Side-chain replacements in a nanobody modelled against an archaeal SRP54 helical bundle

Target, an archaeal signal recognition particle SRP54 helical bundle domain-containing protein: MALEGLSRGIFRSLGFLRSKRRLDEDELKEMTKSLRRALQEADFNVRQTKEIVERLEDRMREEEPRPGLDLQTHAMNILYMELV

Starting nanobody (VHH): QVQLVESGGGSVQAGGSLRLSCAASGVISSIDIMGWFRQAPGKQREFVAAISSSGDITYYADSVKGRFTITRDNAKNTMYLQMDSLKPEDTAVYYCNALLVDAGRRLRAYWGQGTQVTVSS

Predicted structure:
Amino acid sequence: MALEGLSRGIFRSLGFLRSKRRLDEDELKEMTKSLRRALQEADFNVRQTKEIVERLEDRMREEEPRPGLDLQTHAMNILYMELV
Amino acid sequence: QVQLVESGGGSVQAGGSLRLSCAASGVISSIDIMGWFRQAPGKQREFVAAISSSGDITYYADSVKGRFTITRDNAKNTMYLQMDSLKPEDTAVYYCNALLVDAGRRLRAYWGQGTQVTVSS
């Protein structure tokens, strides 16, 4: 069992946000497609994968980062909150 | 089930340092990622730093990069956050977090109770 696959998939999929101030729709879909693929390839629960990815995408569209919060941290906050 | 216990919080003056610890116990072999979040009064929890189970992969929020260092001692099942060059905006309750994969291949998150960090000017 390769537990490291989760951390690599998450950090890689969100890593391209490190230098961005905002995402357009194509960039958002690219990011969430990458995350979905990584979780599916690591054989995580299909229903949870769908739920997490869809909610991350929706909240990234609906919510702006707080002033001073980088985009990657904003996405990470959303992702972690969906796991609760 | 996993239990997480934070320690090392306290009060310091700006420019000072603190080291937070998070000890994990219980069924810890399934933990994939450990990390730190913080919550200032009236604000949402925000991600601070994370570290993979091997310790090889780390990630930091931009606001703490270069000042905070996350490490992990797997022999003690303990994660640390070294916080240097502290600023008043670092004042918050800091929460330890663990992500694990259960038997159904579902992600689960566990949180500690929090430890207060106060940085005065």

The site comprises the target's helical residues L6, S7, R8, F11, Q48, Q72, M76, N77, Y80 and L83, together with loop residues including D43–N45, R66 and D70. All three nanobody CDRs and part of its framework make contact. Numbering is sequential along each chain and follows no antibody scheme.

All structures are predictions, and effects on binding are computed from them rather than measured. Each variant is built on, and compared with, the working design, the best so far. Replacements are always in the nanobody.

Variant 1 combines I33E and R105Y. I33, in CDR1, rests against target S7, while R105, in CDR3, lies on target F44 and hydrogen-bonds to the backbone of A42, D43 and N45. The result is a large predicted loss. No reliable complex emerges, so the new contacts are unknown.

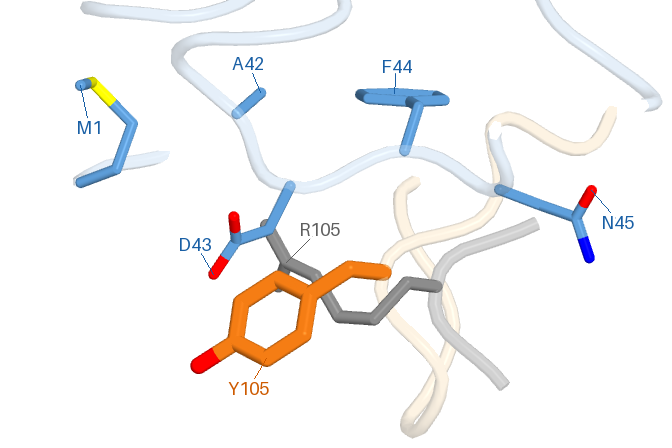
R105Y beside target A42–N45, with the old side chain gray, the new one orange and target residues blue. In every panel, a dashed line is a polar contact in that particular model; only those that persist from model to model count as bonds in the text.

Variant 2 carries Y59R in CDR2 and R106D in CDR3. Y59 touches target F11, R18 and Q72, and R106 touches target N45 and Q48. The calculation strongly disfavors the pair and yields no dependable pose. An arginine near target R18 could be repelled, although this is conjecture.

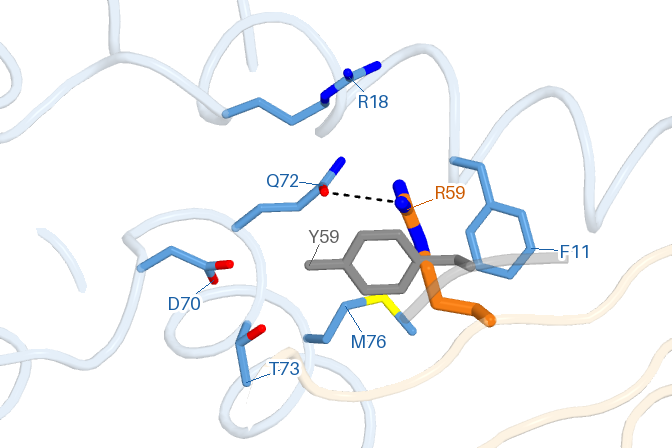
Y59R with target F11, R18, Q72 and M76.

In variant 3, I57E changes a CDR2 residue lying against target R8 and F11, and R105L changes the arginine at the target's A42–N45 stretch. A predicted loss follows. The binding mode is uncertain, leaving no contacts to explain it.

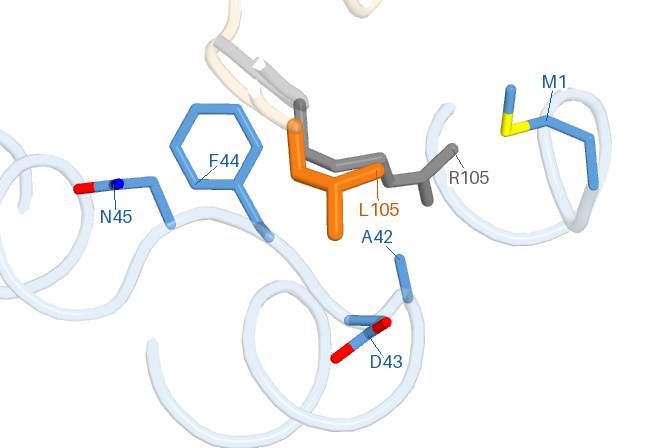
R105L with target A42, D43, F44 and N45.

Variant 4 shortens the residue beside target S7 with I33V and puts an aromatic ring in place of the arginine on target F44 with R105F. The modelled interface deteriorates sharply, again without a trustworthy pose. Phenylalanine cannot donate side-chain hydrogen bonds as arginine does, which may contribute.

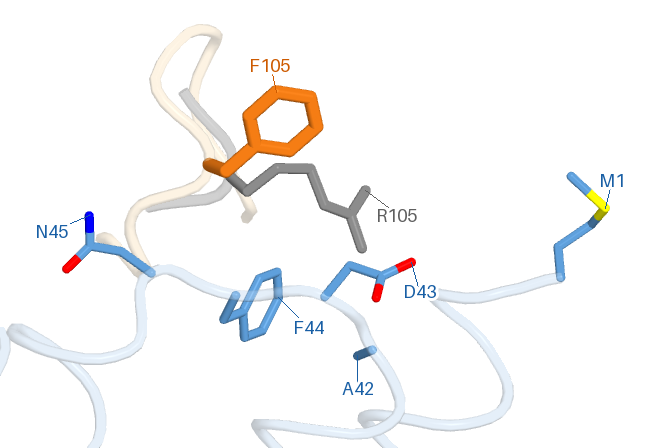
R105F with the target's A42–N45 segment.

Variant 5 exchanges isomers through I57L and L107I. I57 contacts target R8 and F11; L107, in CDR3, sits against target L6, F44 and L83, with a backbone hydrogen bond to Q48. This gives a predicted gain and becomes the working design. Both positions keep their partners, I107 adds packing against target Q48, and binder D32 and I33 make new contacts with target L6. Altered branching probably improves the fit, but neither replacement can be credited alone.

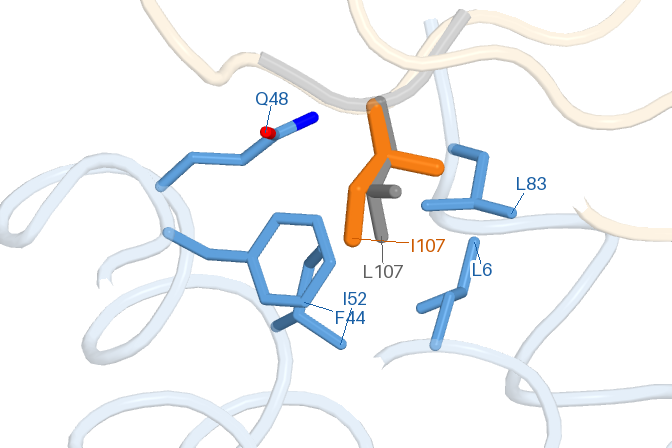
L107I among target L6, F44, Q48 and L83.

Variant 6 pairs D32R with R105I. D32, in CDR1, hydrogen-bonds to the backbone of target G5–S7, and R105 to that of target A42 and D43. The predicted loss is large, and the nanobody cannot be placed with confidence. Aspartate suits the exposed amides at the start of a helix, so both replacements may remove polar anchors.

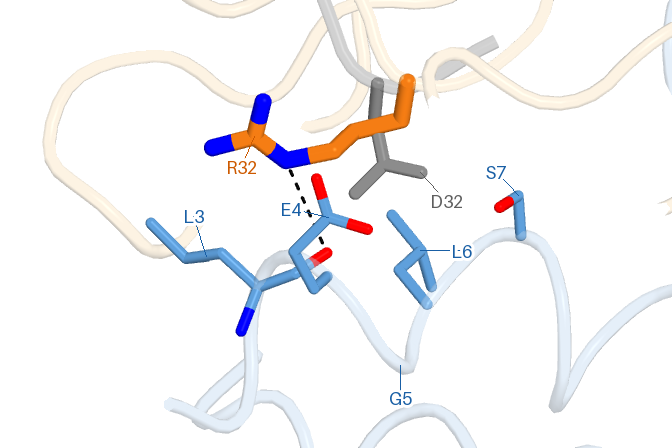
D32R with target residues L3 through S7.

Variant 7 introduces L57V, where leucine meets target R8 and F11, and N97L, where a CDR3 asparagine meets target Y80. It is disfavored by the calculation. V57 reaches only F11 and L97 remains on Y80, while binder Y59 leaves target L14 and binder W111 moves from target Y80 to V84. These scattered changes identify no single cause.

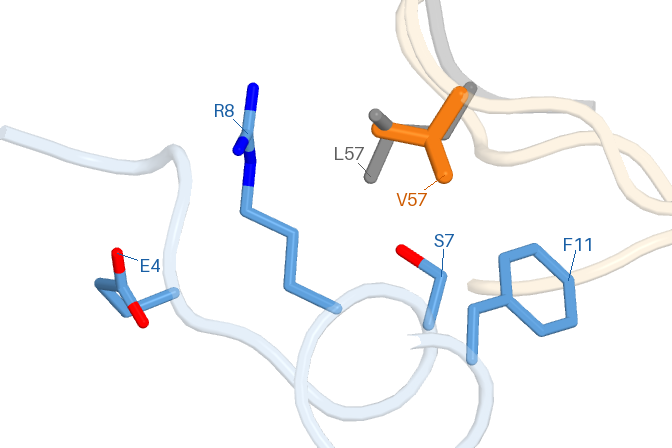
L57V with target E4, S7, R8 and F11.

Variant 8 enlarges two residues through I33Y and T58F. I33 now contacts target L6, S7 and F11, whereas T58, in CDR2, only grazes F11. The modelled interface deteriorates. Y33 keeps S7 but trades L6 and F11 for Y80, F58 finds no lasting partner, and binder S54 loses its hydrogen bonds to target E4. Tyrosine may be too bulky for this space.

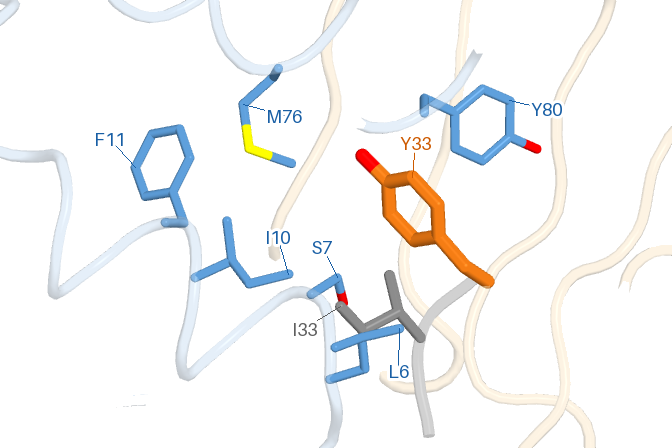
I33Y with target L6, S7, F11 and Y80.

Variant 9 applies I33T at the same L6, S7 and F11 patch of the target, and R106Y where arginine rests on target N45. The prediction is essentially unchanged, and the working design stays. T33 gives up L6, while Y106 hydrogen-bonds to N45 and reaches Q48. The replacements may be individually neutral or may offset each other.

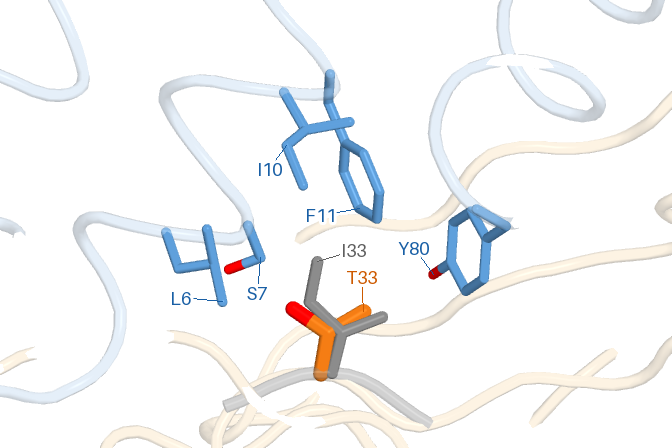
I33T with target L6, S7, I10 and F11.

Variant 10 contains Y59F and R106N. Y59 lies against target F11, L14, Q72 and M76 and hydrogen-bonds to Q72 and the L14 backbone; R106 touches target N45. The modelled interface improves, and both replacements are carried forward. F59 lacks those hydrogen bonds but keeps the packing and adds G15, while N106 stays on N45. A plain ring may settle better into this largely nonpolar patch, although its share of the gain is not isolated.

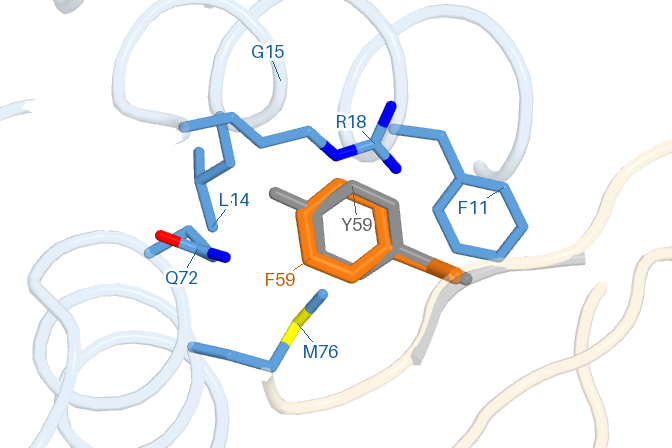
Y59F among target F11, L14, G15, Q72 and M76.

Variant 11 brings together L99V, at a CDR3 residue contacting target L6, Y80 and L83, and R105I, at the arginine bonded to target A42 and D43. A large predicted loss results. V99 retains its partners, but I105 keeps only the main-chain bond to target N45. Losing the arginine's hydrogen bonds and its packing on F44 is the likelier cause.

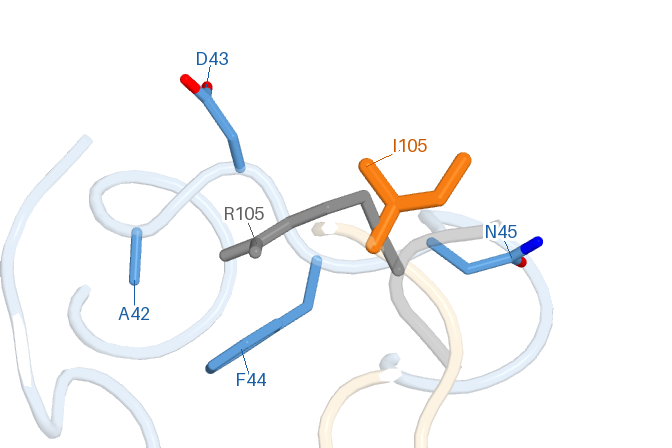
R105I with target A42, D43, F44 and N45.

Variant 12 lengthens the residue on target Y80 through N97R and removes the side chain on target F44 through R105G. The pair is strongly disfavored by the calculation. R97 gains hydrogen bonds to Y80, but G105 holds only the N45 backbone, and the salt bridge from binder E46 to target R66 disappears. The new bonds apparently do not compensate.

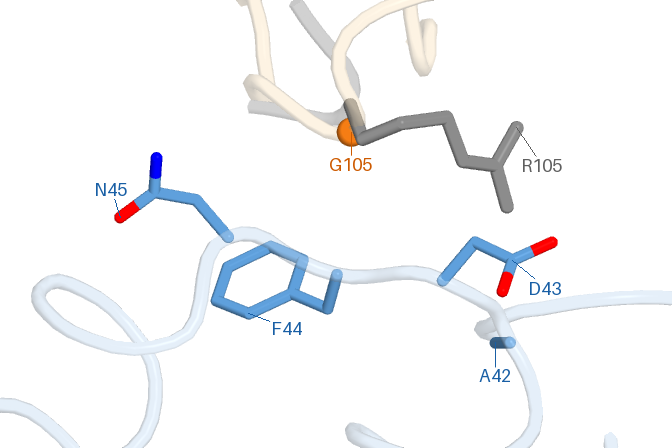
R105G beside target A42–N45.

In variant 13, D32L and R105M put nonpolar residues where the old side chains hydrogen-bond to target G5–S7 and to target A42 and D43, respectively. The modelled interface deteriorates markedly. L32 touches L3 and L6, and M105 preserves packing on F44, but neither side chain makes hydrogen bonds. Packing alone seems a poor substitute at one or both sites.

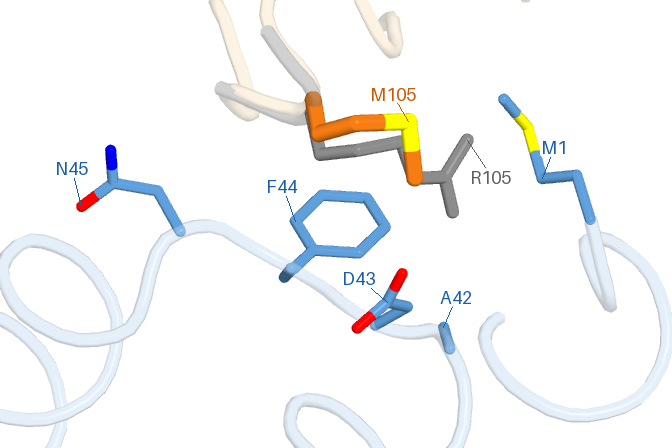
R105M with target A42, D43, F44 and N45.

Variant 14 uses I33T and F59T. I33 contacts target L6, S7 and F11, and F59 spans target F11, L14, G15, Q72 and M76. The calculation returns a predicted loss. The threonines hydrogen-bond to S7 and Q72, respectively, but T59 abandons L14, G15 and M76. Since I33T is tolerated in variant 9, the missing ring probably matters more.

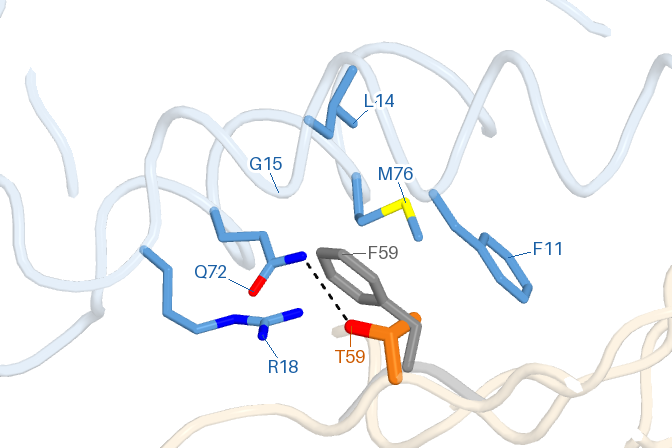
F59T with target F11, L14, G15, Q72 and M76.

Variant 15 changes two CDR2 residues on target F11 through A50V and L57M; L57 also touches target R8. The predicted loss is substantial. V50 extends to target M76 and Y80, M57 contacts only F11, and binder F59 loses target L14 and G15. The larger valine may crowd the interface and displace that ring.

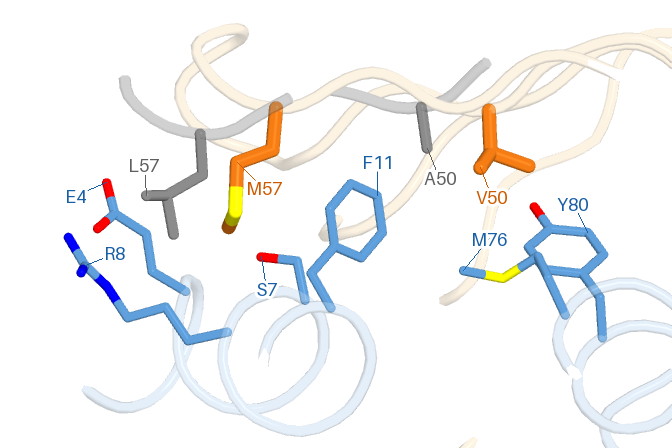
L57M and A50V with target R8, F11, M76 and Y80.

Variant 16 combines F59Y, at the ring covering target F11, L14, G15, Q72 and M76, with N106L beside target N45. The calculation strongly disfavors it. Y59 hydrogen-bonds to target D70, Q72 and T73 but leaves F11, L14 and G15, while L106 touches N45 and Q48. The hydroxyl may draw the ring away from its nonpolar contacts.

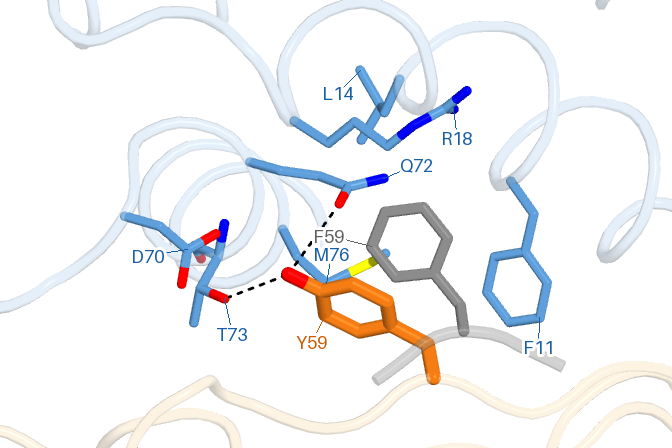
F59Y with target F11, L14, D70, Q72 and T73.

Variant 17 restores two starting residues through F59Y and I107L. F59 occupies the patch around target F11 and L14, and I107 contacts target L6, F44, Q48 and L83. The modelled interface deteriorates greatly. Y59 loses L14 and G15 without forming hydrogen bonds, L107 loses its Q48 packing, and binder I33 leaves target L6 and F11. Looser packing across the interface is a plausible explanation.

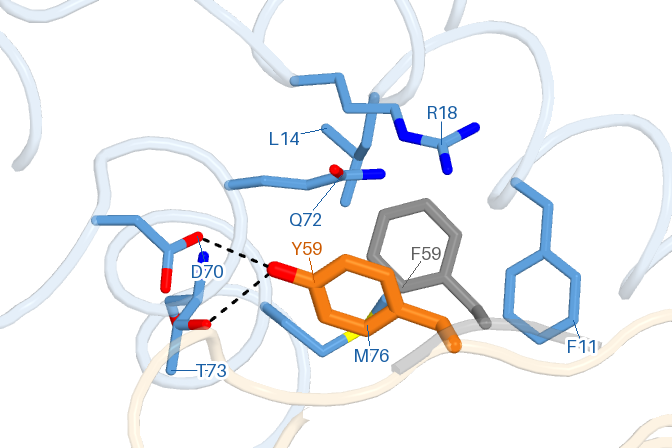
F59Y with target F11, L14, Q72 and M76.

Variant 18 introduces charges in CDR2 through S53R and L57E. S53 hydrogen-bonds to target E4, and L57 rests on target R8 and F11. The pair is favored by the calculation and enters the working design. E57 keeps F11 and hydrogen-bonds to target S7, whereas R53 has no persistent contact and binder D32 loses its bonds to S7. The contacts do not clearly explain the gain, though the new charges might complement nearby target E4 and R8. The loss with E57 in variant 3 may therefore reflect its partner, R105L.

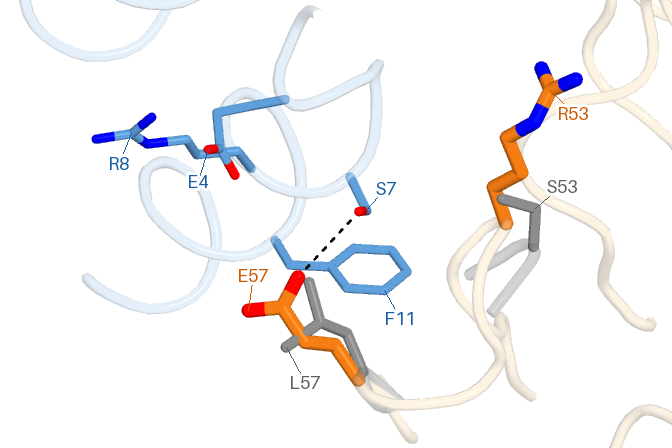
L57E and S53R with target E4, S7, R8 and F11.

Variant 19 carries F59W and I107V. F59 contacts target F11, L14, G15, R18, Q72 and M76, and I107 contacts target L6, F44 and L83. There is a large predicted loss. The nanobody shifts, W59 touches only F11, T73 and M76, and binder F47 loses target M76 and N77. Because V107 keeps its partners, the bulkier tryptophan is the more likely cause.

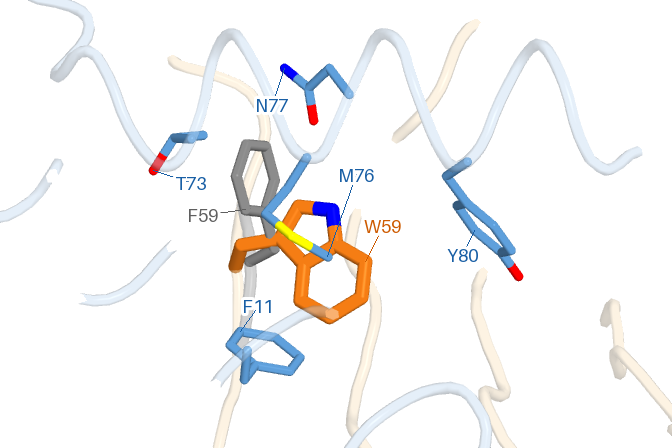
F59W with target F11, T73, M76, N77 and Y80, the previous binder overlaid on the new pose.

The best design overall is variant 18, which differs from the start by S53R, I57E, Y59F, R106N and L107I. Its interface is confidently modelled and represents a large predicted gain over the starting nanobody.

Final sequence: QVQLVESGGGSVQAGGSLRLSCAASGVISSIDIMGWFRQAPGKQREFVAAISRSGDETFYADSVKGRFTITRDNAKNTMYLQMDSLKPEDTAVYYCNALLVDAGRNIRAYWGQGTQVTVSS

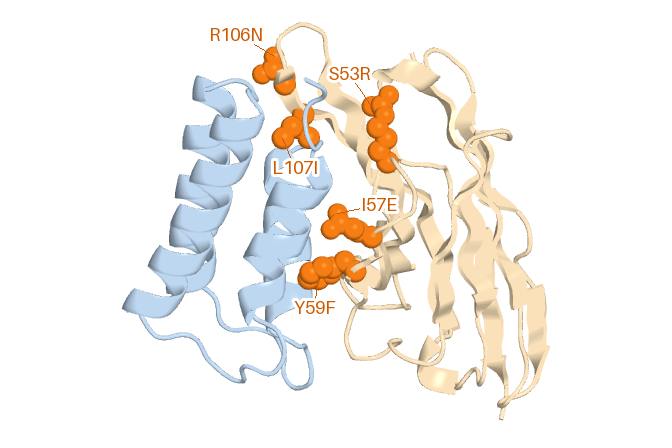
The final complex, with the target pale blue, the nanobody pale orange and side chains that differ from the start as orange spheres.

For this target, the predictions favor nonpolar packing bordered by polar anchors. Binder position 59 does best with phenylalanine against target F11, L14 and M76, and position 107 with isoleucine against target L6, F44 and L83, supported by binder L99. Binder F37, F47 and W111, never varied, cover the target helix bearing M76 and Y80. Arginine is preferred at binder position 105, where it can both lie on target F44 and bond to the neighboring backbone: every variant lacking it shows a predicted loss. Binder positions 57 and 106 appear more permissive, with glutamate and asparagine in the best design.

The calculations argue against replacing binder R105 or D32, enlarging A50 or I33, and exchanging F59 for tyrosine, threonine or tryptophan. Because replacements come in pairs throughout, each preference remains an inference, and whether any of these designs binds is untested.